Researcher: The surface in question is a helical face and the neighbouring N-terminal loop of the bacterial UPF0223 protein lmo1058. A nanobody covers it.

The target is: MEYSYPLNPDWTTEEMTIVVQFLEAIERAYEKGIDTLELKEKYRAFKQVVPAKGEEKRIGIDFEKASGYSAYKVMQLVKNATTSKIKMQP

The starting nanobody is: EVQLVESGGGLVQPGRSLTLSCAASGFSISGNWVGWYRQAPGKQRELVAAIVGRFIYYADSVKGRFTISRDNAKNSIYLQMNSLRPEDTALYYCAAADYAIKTEYWGQGTQVTVSS

A model of the two together, with the target as the first chain:
Amino acid sequence: MEYSYPLNPDWTTEEMTIVVQFLEAIERAYEKGIDTLELKEKYRAFKQVVPAKGEEKRIGIDFEKASGYSAYKVMQLVKNATTSKIKMQP
Amino acid sequence: EVQLVESGGGLVQPGRSLTLSCAASGFSISGNWVGWYRQAPGKQRELVAAIVGRFIYYADSVKGRFTISRDNAKNSIYLQMNSLRPEDTALYYCAAADYAIKTEYWGQGTQVTVSS
Repeated sequence: MEYSYPLNPDWTTEEMTIVVQFLEAIERAYEKGIDTLELKEKYRAFKQVVPAKGEEKRIGIDFEKASGYSAYKVMQLVKNATTSKIKMQP
Repeated sequence: EVQLVESGGGLVQPGRSLTLSCAASGFSISGNWVGWYRQAPGKQRELVAAIVGRFIYYADSVKGRFTISRDNAKNSIYLQMNSLRPEDTALYYCAAADYAIKTEYWGQGTQVTVSS
């Protein structure tokens, strides 16, 4: 499944990849589950590219519109996680 | 050895279509950043379209007219360019990035000229 999604054209190819890898980590949290530490590391890298909360929110909303997956809900679960794996409910 | 080889450029009239192809070897396009850049004389190179994982990007100037796609079986990416305008005239480059080894690859470019 491919998403039509407006990435920032001012990002380098590395920055675009970092952002997409975080969004794919959100997918994995819903689909198969993802290691909690791996997800935290992906989010940290994502925040270096997208430090502003407003832009982070817009990216997450746009991704949810395209995919049905909520980055916000996944990250709320991560904040409270005591387990080594994050798996979102269908 | 990684190679990206573009083809499909040419001279066309405004309003017509072209399909650019990029055949990759030594590098799997599946799951990696791939894209098309263009550079007109005297201008900076600009990103036209990209596929990054499952995500597709288009520059505002080409949205609705250009379509990027890939064929994993042929290890190739394509740029379908419809409703071409004189301002689309440029040298078009296929590019790919392997983030795991932090390496970018570029093709030689294929010329697209849109003129009456």

How do they meet?

Modeller: All structures and outcomes here are predictions, with no binding measured. Numbering is sequential along each chain. In the binder's CDR2, R54 and I56 pair backbones with the target's loop, while F55 lies between loop and helix. W33 of CDR1 rests on target T13 and M16, and CDR3 covers the start of that helix.

Researcher: Does F55V in the binder do anything to binding?

Modeller: Yes, it weakens predicted binding. F55 nestles among target Y3, Y5, V20, L23 and F63, whereas the mutant has no reliable placement. Valine is probably too small for this hydrophobic pocket.

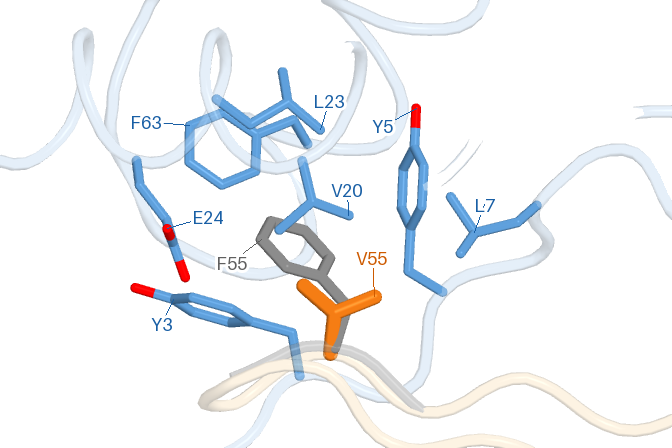
F55V laid onto the earlier pose near target Y3, Y5, V20 and F63, with the old side chain gray, the new orange and target residues blue. The close-ups each come from a single predicted structure, whose polar contacts are dashed; some don't hold up in repeat predictions, and the text doesn't count them.

Researcher: Is the Y57V mutant tighter or looser than the incumbent, our best design so far?

Modeller: Neither; predicted affinity is about the same, so Y57 stays. This CDR2 position keeps target L7 but loses P9, and binder Y99 leaves target E14, apparently at little cost.

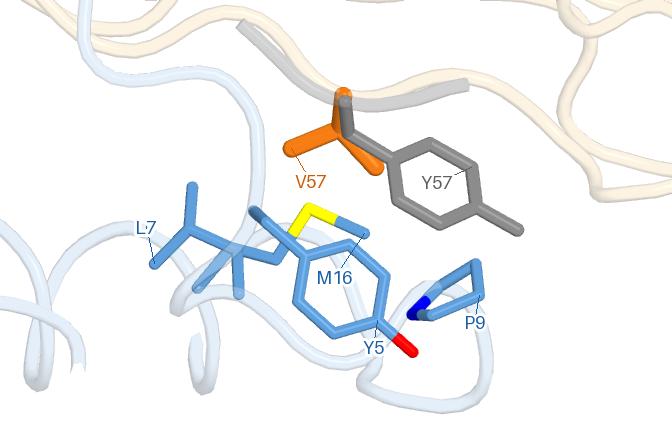
Y57V beside target L7 and P9.

Researcher: Does F55L improve recognition of the target?

Modeller: No, predicted recognition worsens, and the binding mode becomes uncertain. Leucine is hydrophobic too, so the aromatic-lined pocket seems to want a flat ring.

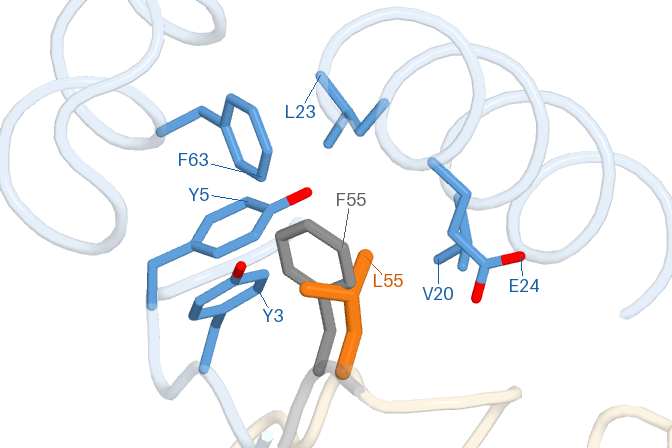
F55L among target Y3, Y5, L23 and F63.

Researcher: Does Y99H, in CDR3, affect binding?

Modeller: Yes, it strengthens modelled binding and joins the incumbent. Tyrosine lies against target E14, T17 and I18; histidine keeps T17 and hydrogen-bonds to E14 and Q21, which may suit this polar patch better. Binder R54 and F55 also gain contact with target E24.

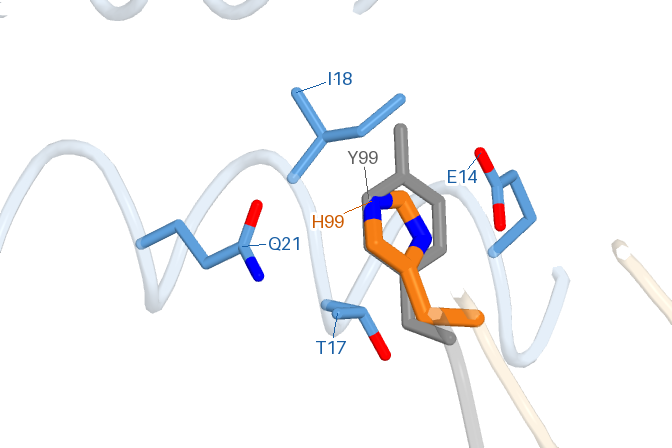
Y99H with target E14, T17, I18 and Q21.

Researcher: Is the W33T mutant tighter or looser?

Modeller: Far looser, by prediction. Tryptophan covers target T13 and M16, and with threonine no dependable complex emerges. A small side chain presumably cannot replace that broad surface.

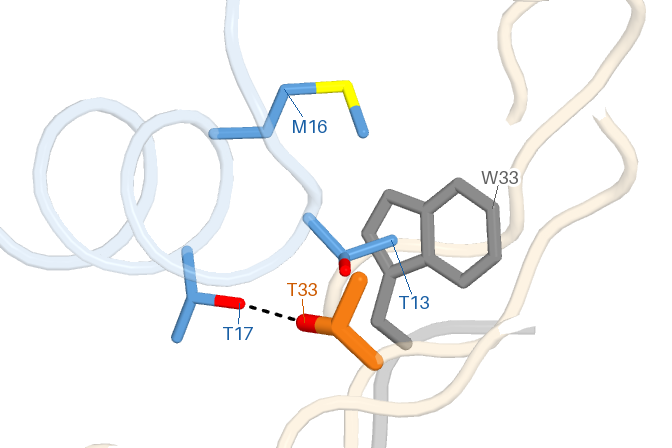
W33T near target T13 and M16.

Researcher: Do V52M in CDR2 and E104Y in CDR3 together improve recognition?

Modeller: No, computed recognition worsens greatly. In the incumbent, V52 touches target V20 and E104 hydrogen-bonds to target T13. The mutant cannot be placed reliably, and this pair alone cannot tell us which substitution is responsible.

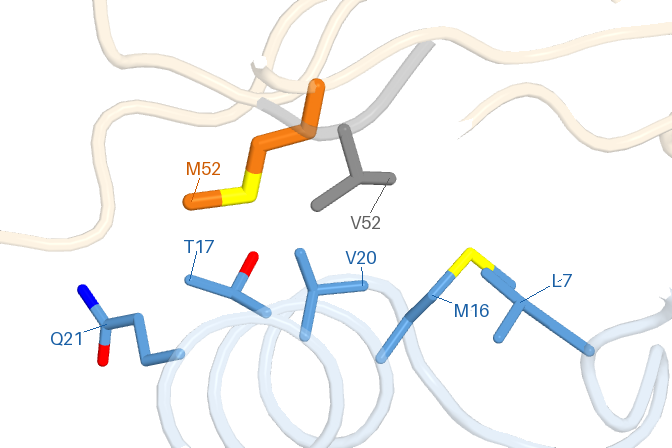
V52M near target L7, M16 and V20.

Researcher: Does V52Y change binding?

Modeller: Yes, predicted binding is much weaker, with no convincing docked arrangement. Valine sits against target V20, where there is probably no room for a ring.

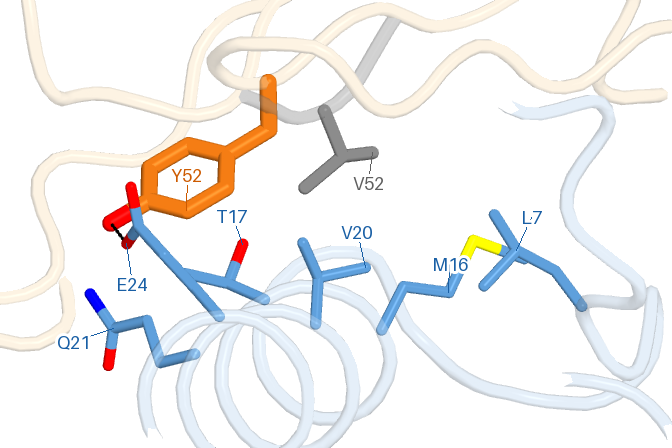
V52Y near target L7, M16, V20 and E24.

Researcher: With N32D in CDR1 and A97Y in CDR3, is the mutant tighter or looser?

Modeller: Tighter in the model, and both are carried forward. D32 reaches target T17, where asparagine had no steady partner. Y97 extends alanine's contact with target T13 across E14 and T17, while binder V52 gains target L7 and H99 gains I18. Fuller coverage of the helix may explain it, though neither substitution can take sole credit.

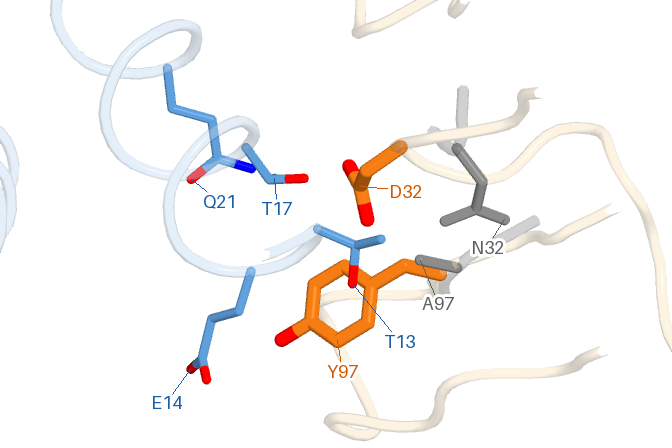
N32D and A97Y with target T13, E14 and T17.

Researcher: Does D98N improve recognition?

Modeller: No, predicted recognition is essentially unaffected, and D98 stays. Neither side chain steadily engages the target from this CDR3 position, so its charge seems unimportant.

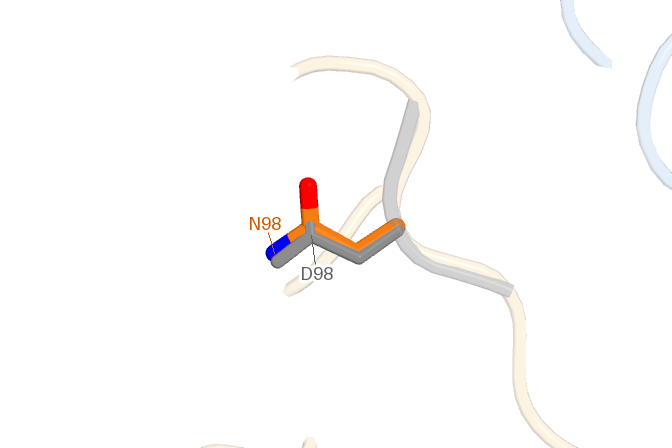
D98N, with no target residue near enough to draw.

Researcher: Does W33R do anything to binding?

Modeller: Yes, it sharply weakens predicted binding and leaves the pose unresolved. Arginine is long but charged and flexible, probably a poor substitute for an indole ring over target T13 and M16.

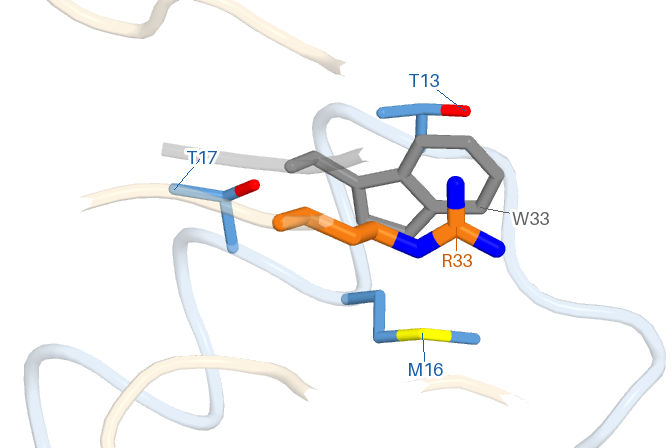
W33R beside target T13, M16 and T17.

Researcher: Is E104Y alone tighter or looser than the incumbent?

Modeller: Much looser, as computed, with no trustworthy pose. Glutamate's hydrogen bond to target T13 may be important, or tyrosine may be too bulky. This substitution could account for the earlier pair's result, leaving V52M unjudged.

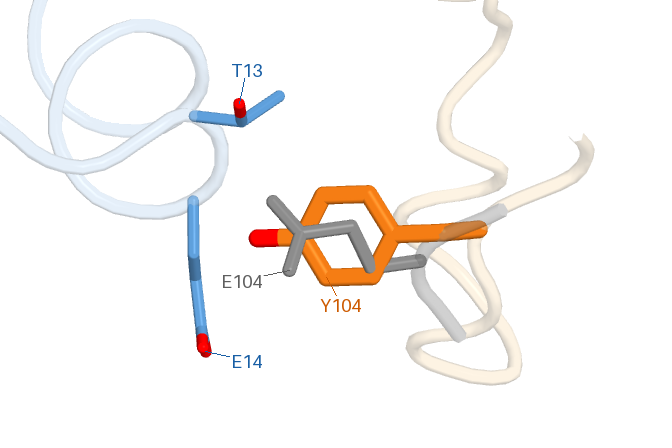
E104Y beside target T13 and E14.

Researcher: Does Y97F improve recognition?

Modeller: No, modelled recognition worsens. Both rings lie on target T13, E14 and T17, so the contacts don't explain why losing the hydroxyl matters.

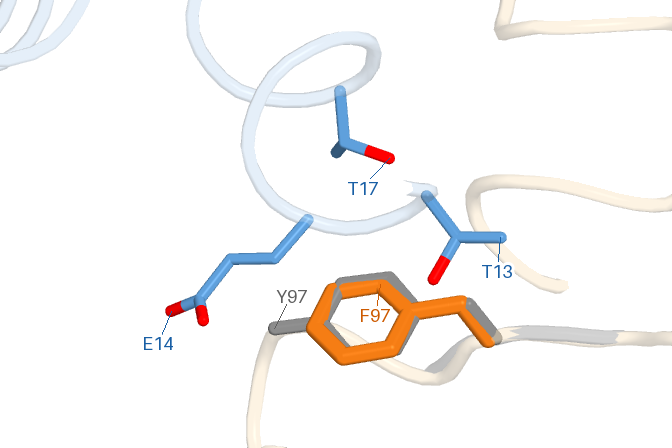
Y97F against target T13, E14 and T17.

Researcher: Do D32L and W33F together affect binding?

Modeller: Yes, they are predicted to weaken it. L32 loses target T17, while F33 retains T13 and M16. Binder V52 and Y57 lose target L7 and P9 respectively, although R54 gains packing against Y3. The lost carboxylate, the smaller ring or both could be responsible.

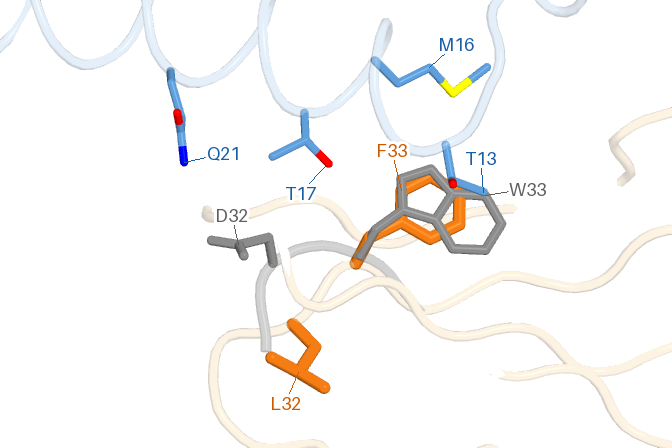
D32L and W33F near target T13, M16 and T17.

Researcher: Is the mutant combining F55Y and Y97F tighter or looser?

Modeller: Far looser, by prediction. Y55 loses target L23 and F63, F97 keeps its partners, and binder H99 leaves target I18. Since Y97F alone costs less, F55Y probably adds harm by bringing a hydroxyl into the hydrophobic pocket.

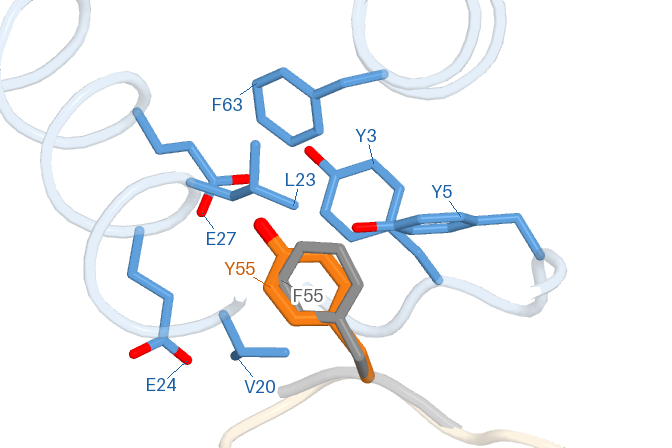
F55Y among target Y3, Y5, V20, L23 and F63.

Researcher: Does W33V with Y97H improve recognition?

Modeller: No, predicted recognition is far worse, without a credible pose. Both original rings meet the helix around target T13. Losing tryptophan could suffice, given the other W33 mutants, but histidine's share is unknown.

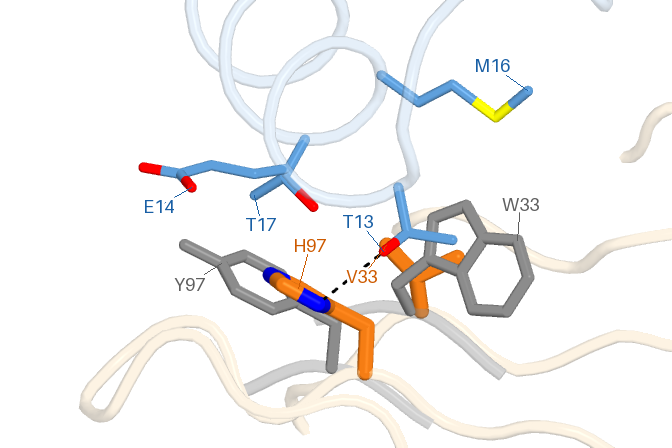
W33V and Y97H near target T13, E14, M16 and T17.

Researcher: Do Y57M and Y97W change binding?

Modeller: Yes, computed binding weakens greatly. M57 keeps target L7 and trades P9 for Y5, M16 and V20, while W97 hydrogen-bonds to target T17. However, binder D32, V52 and R54 lose their respective contacts with target T17, L7 and E24. The new contacts may come at the expense of the overall fit, through either substitution.

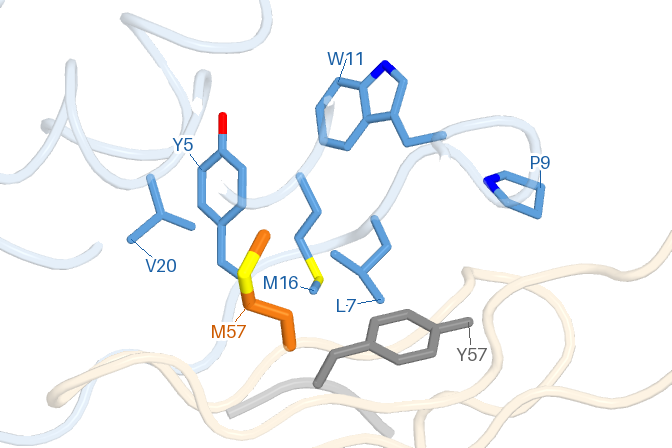
Y57M among target Y5, L7, P9, M16 and V20.

Researcher: Is G53Y, in CDR2, tighter or looser?

Modeller: Looser in the model. Glycine only grazes target V20 and E24; tyrosine leans on E24 and E27 and hydrogen-bonds to E27. Yet binder R54 loses its backbone bond to target E24, and V52 and H99 lose target L7 and I18, suggesting that the bulk shifts the binder.

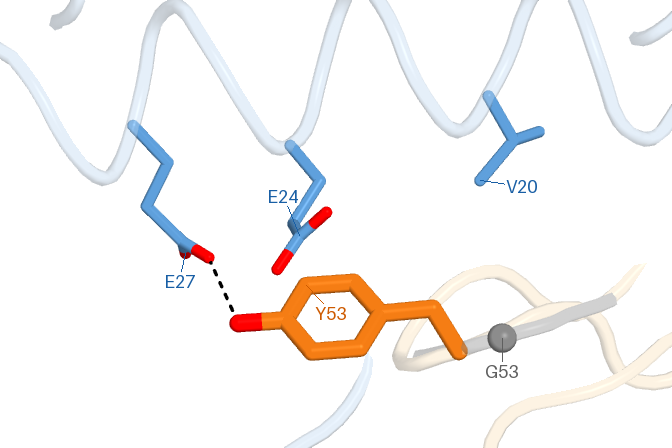
G53Y beside target V20, E24 and E27.

Researcher: Does S28T, in CDR1, improve recognition?

Modeller: Yes, predicted recognition improves, making this the incumbent. Neither residue has a steady target partner, and binder D32 even loses target T17, so the contacts offer no explanation.

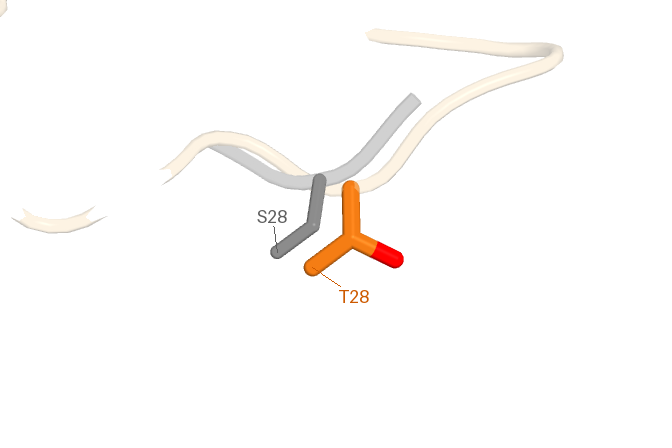
S28T, with no target residue near enough to draw.

Researcher: Does Y57L do anything to binding?

Modeller: Yes, it greatly weakens predicted binding. Leucine keeps target L7 but loses P9; binder V52 also loses L7, and R54 its hydrogen bond to the backbone of target M1. Valine gives up P9 harmlessly in the starting design, so leucine's shape or the changed background may be what matters.

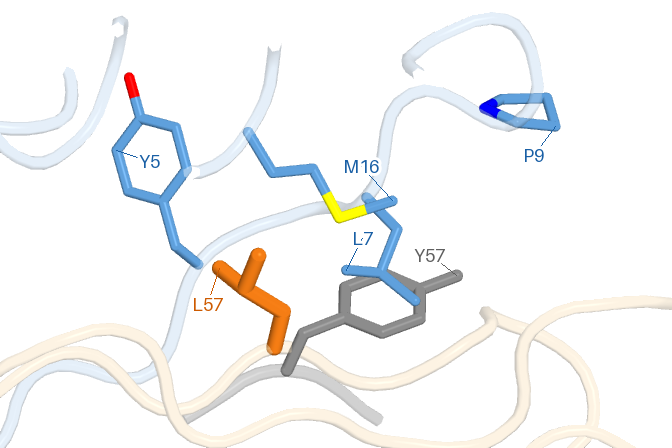
Y57L near target Y5, L7 and P9.

Researcher: Which design is best overall?

Modeller: The one carrying S28T, N32D, A97Y and Y99H. It is predicted to bind far better than the start, with a confidently modelled interface.

Its sequence is: EVQLVESGGGLVQPGRSLTLSCAASGFTISGDWVGWYRQAPGKQRELVAAIVGRFIYYADSVKGRFTISRDNAKNSIYLQMNSLRPEDTALYYCAAYDHAIKTEYWGQGTQVTVSS

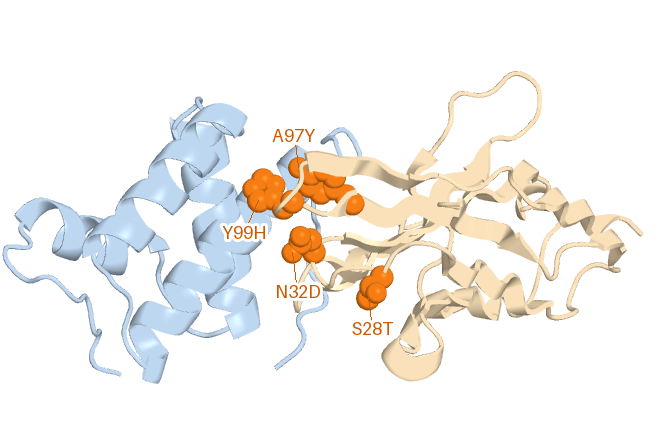
The final complex, with the target pale blue, the binder pale orange and side chains that differ from the start as orange spheres.

Researcher: What does this target want from a binder?

Modeller: The predictions favor a CDR2 that pairs backbones with target Y3 and Y5, puts phenylalanine at 55 into the hydrophobic pocket, and sets R54 against target E27 in a salt bridge. Around these they favor compact V52 and G53, with tyrosine the safest choice at 57.

At the start of the helix, they favor binder W33 over target T13 and M16, tyrosine at 97, introduced together with D32, and histidine at 99. Binder K102 pairs with target E14, and E104 hydrogen-bonds to T13. Threonine at binder position 28 helps for no visible reason.

They argue against aliphatic or hydroxyl-bearing replacements for F55, small or charged replacements for W33, leucine at 57, phenylalanine at 97, and tyrosine's bulk at 52, 53 or 104.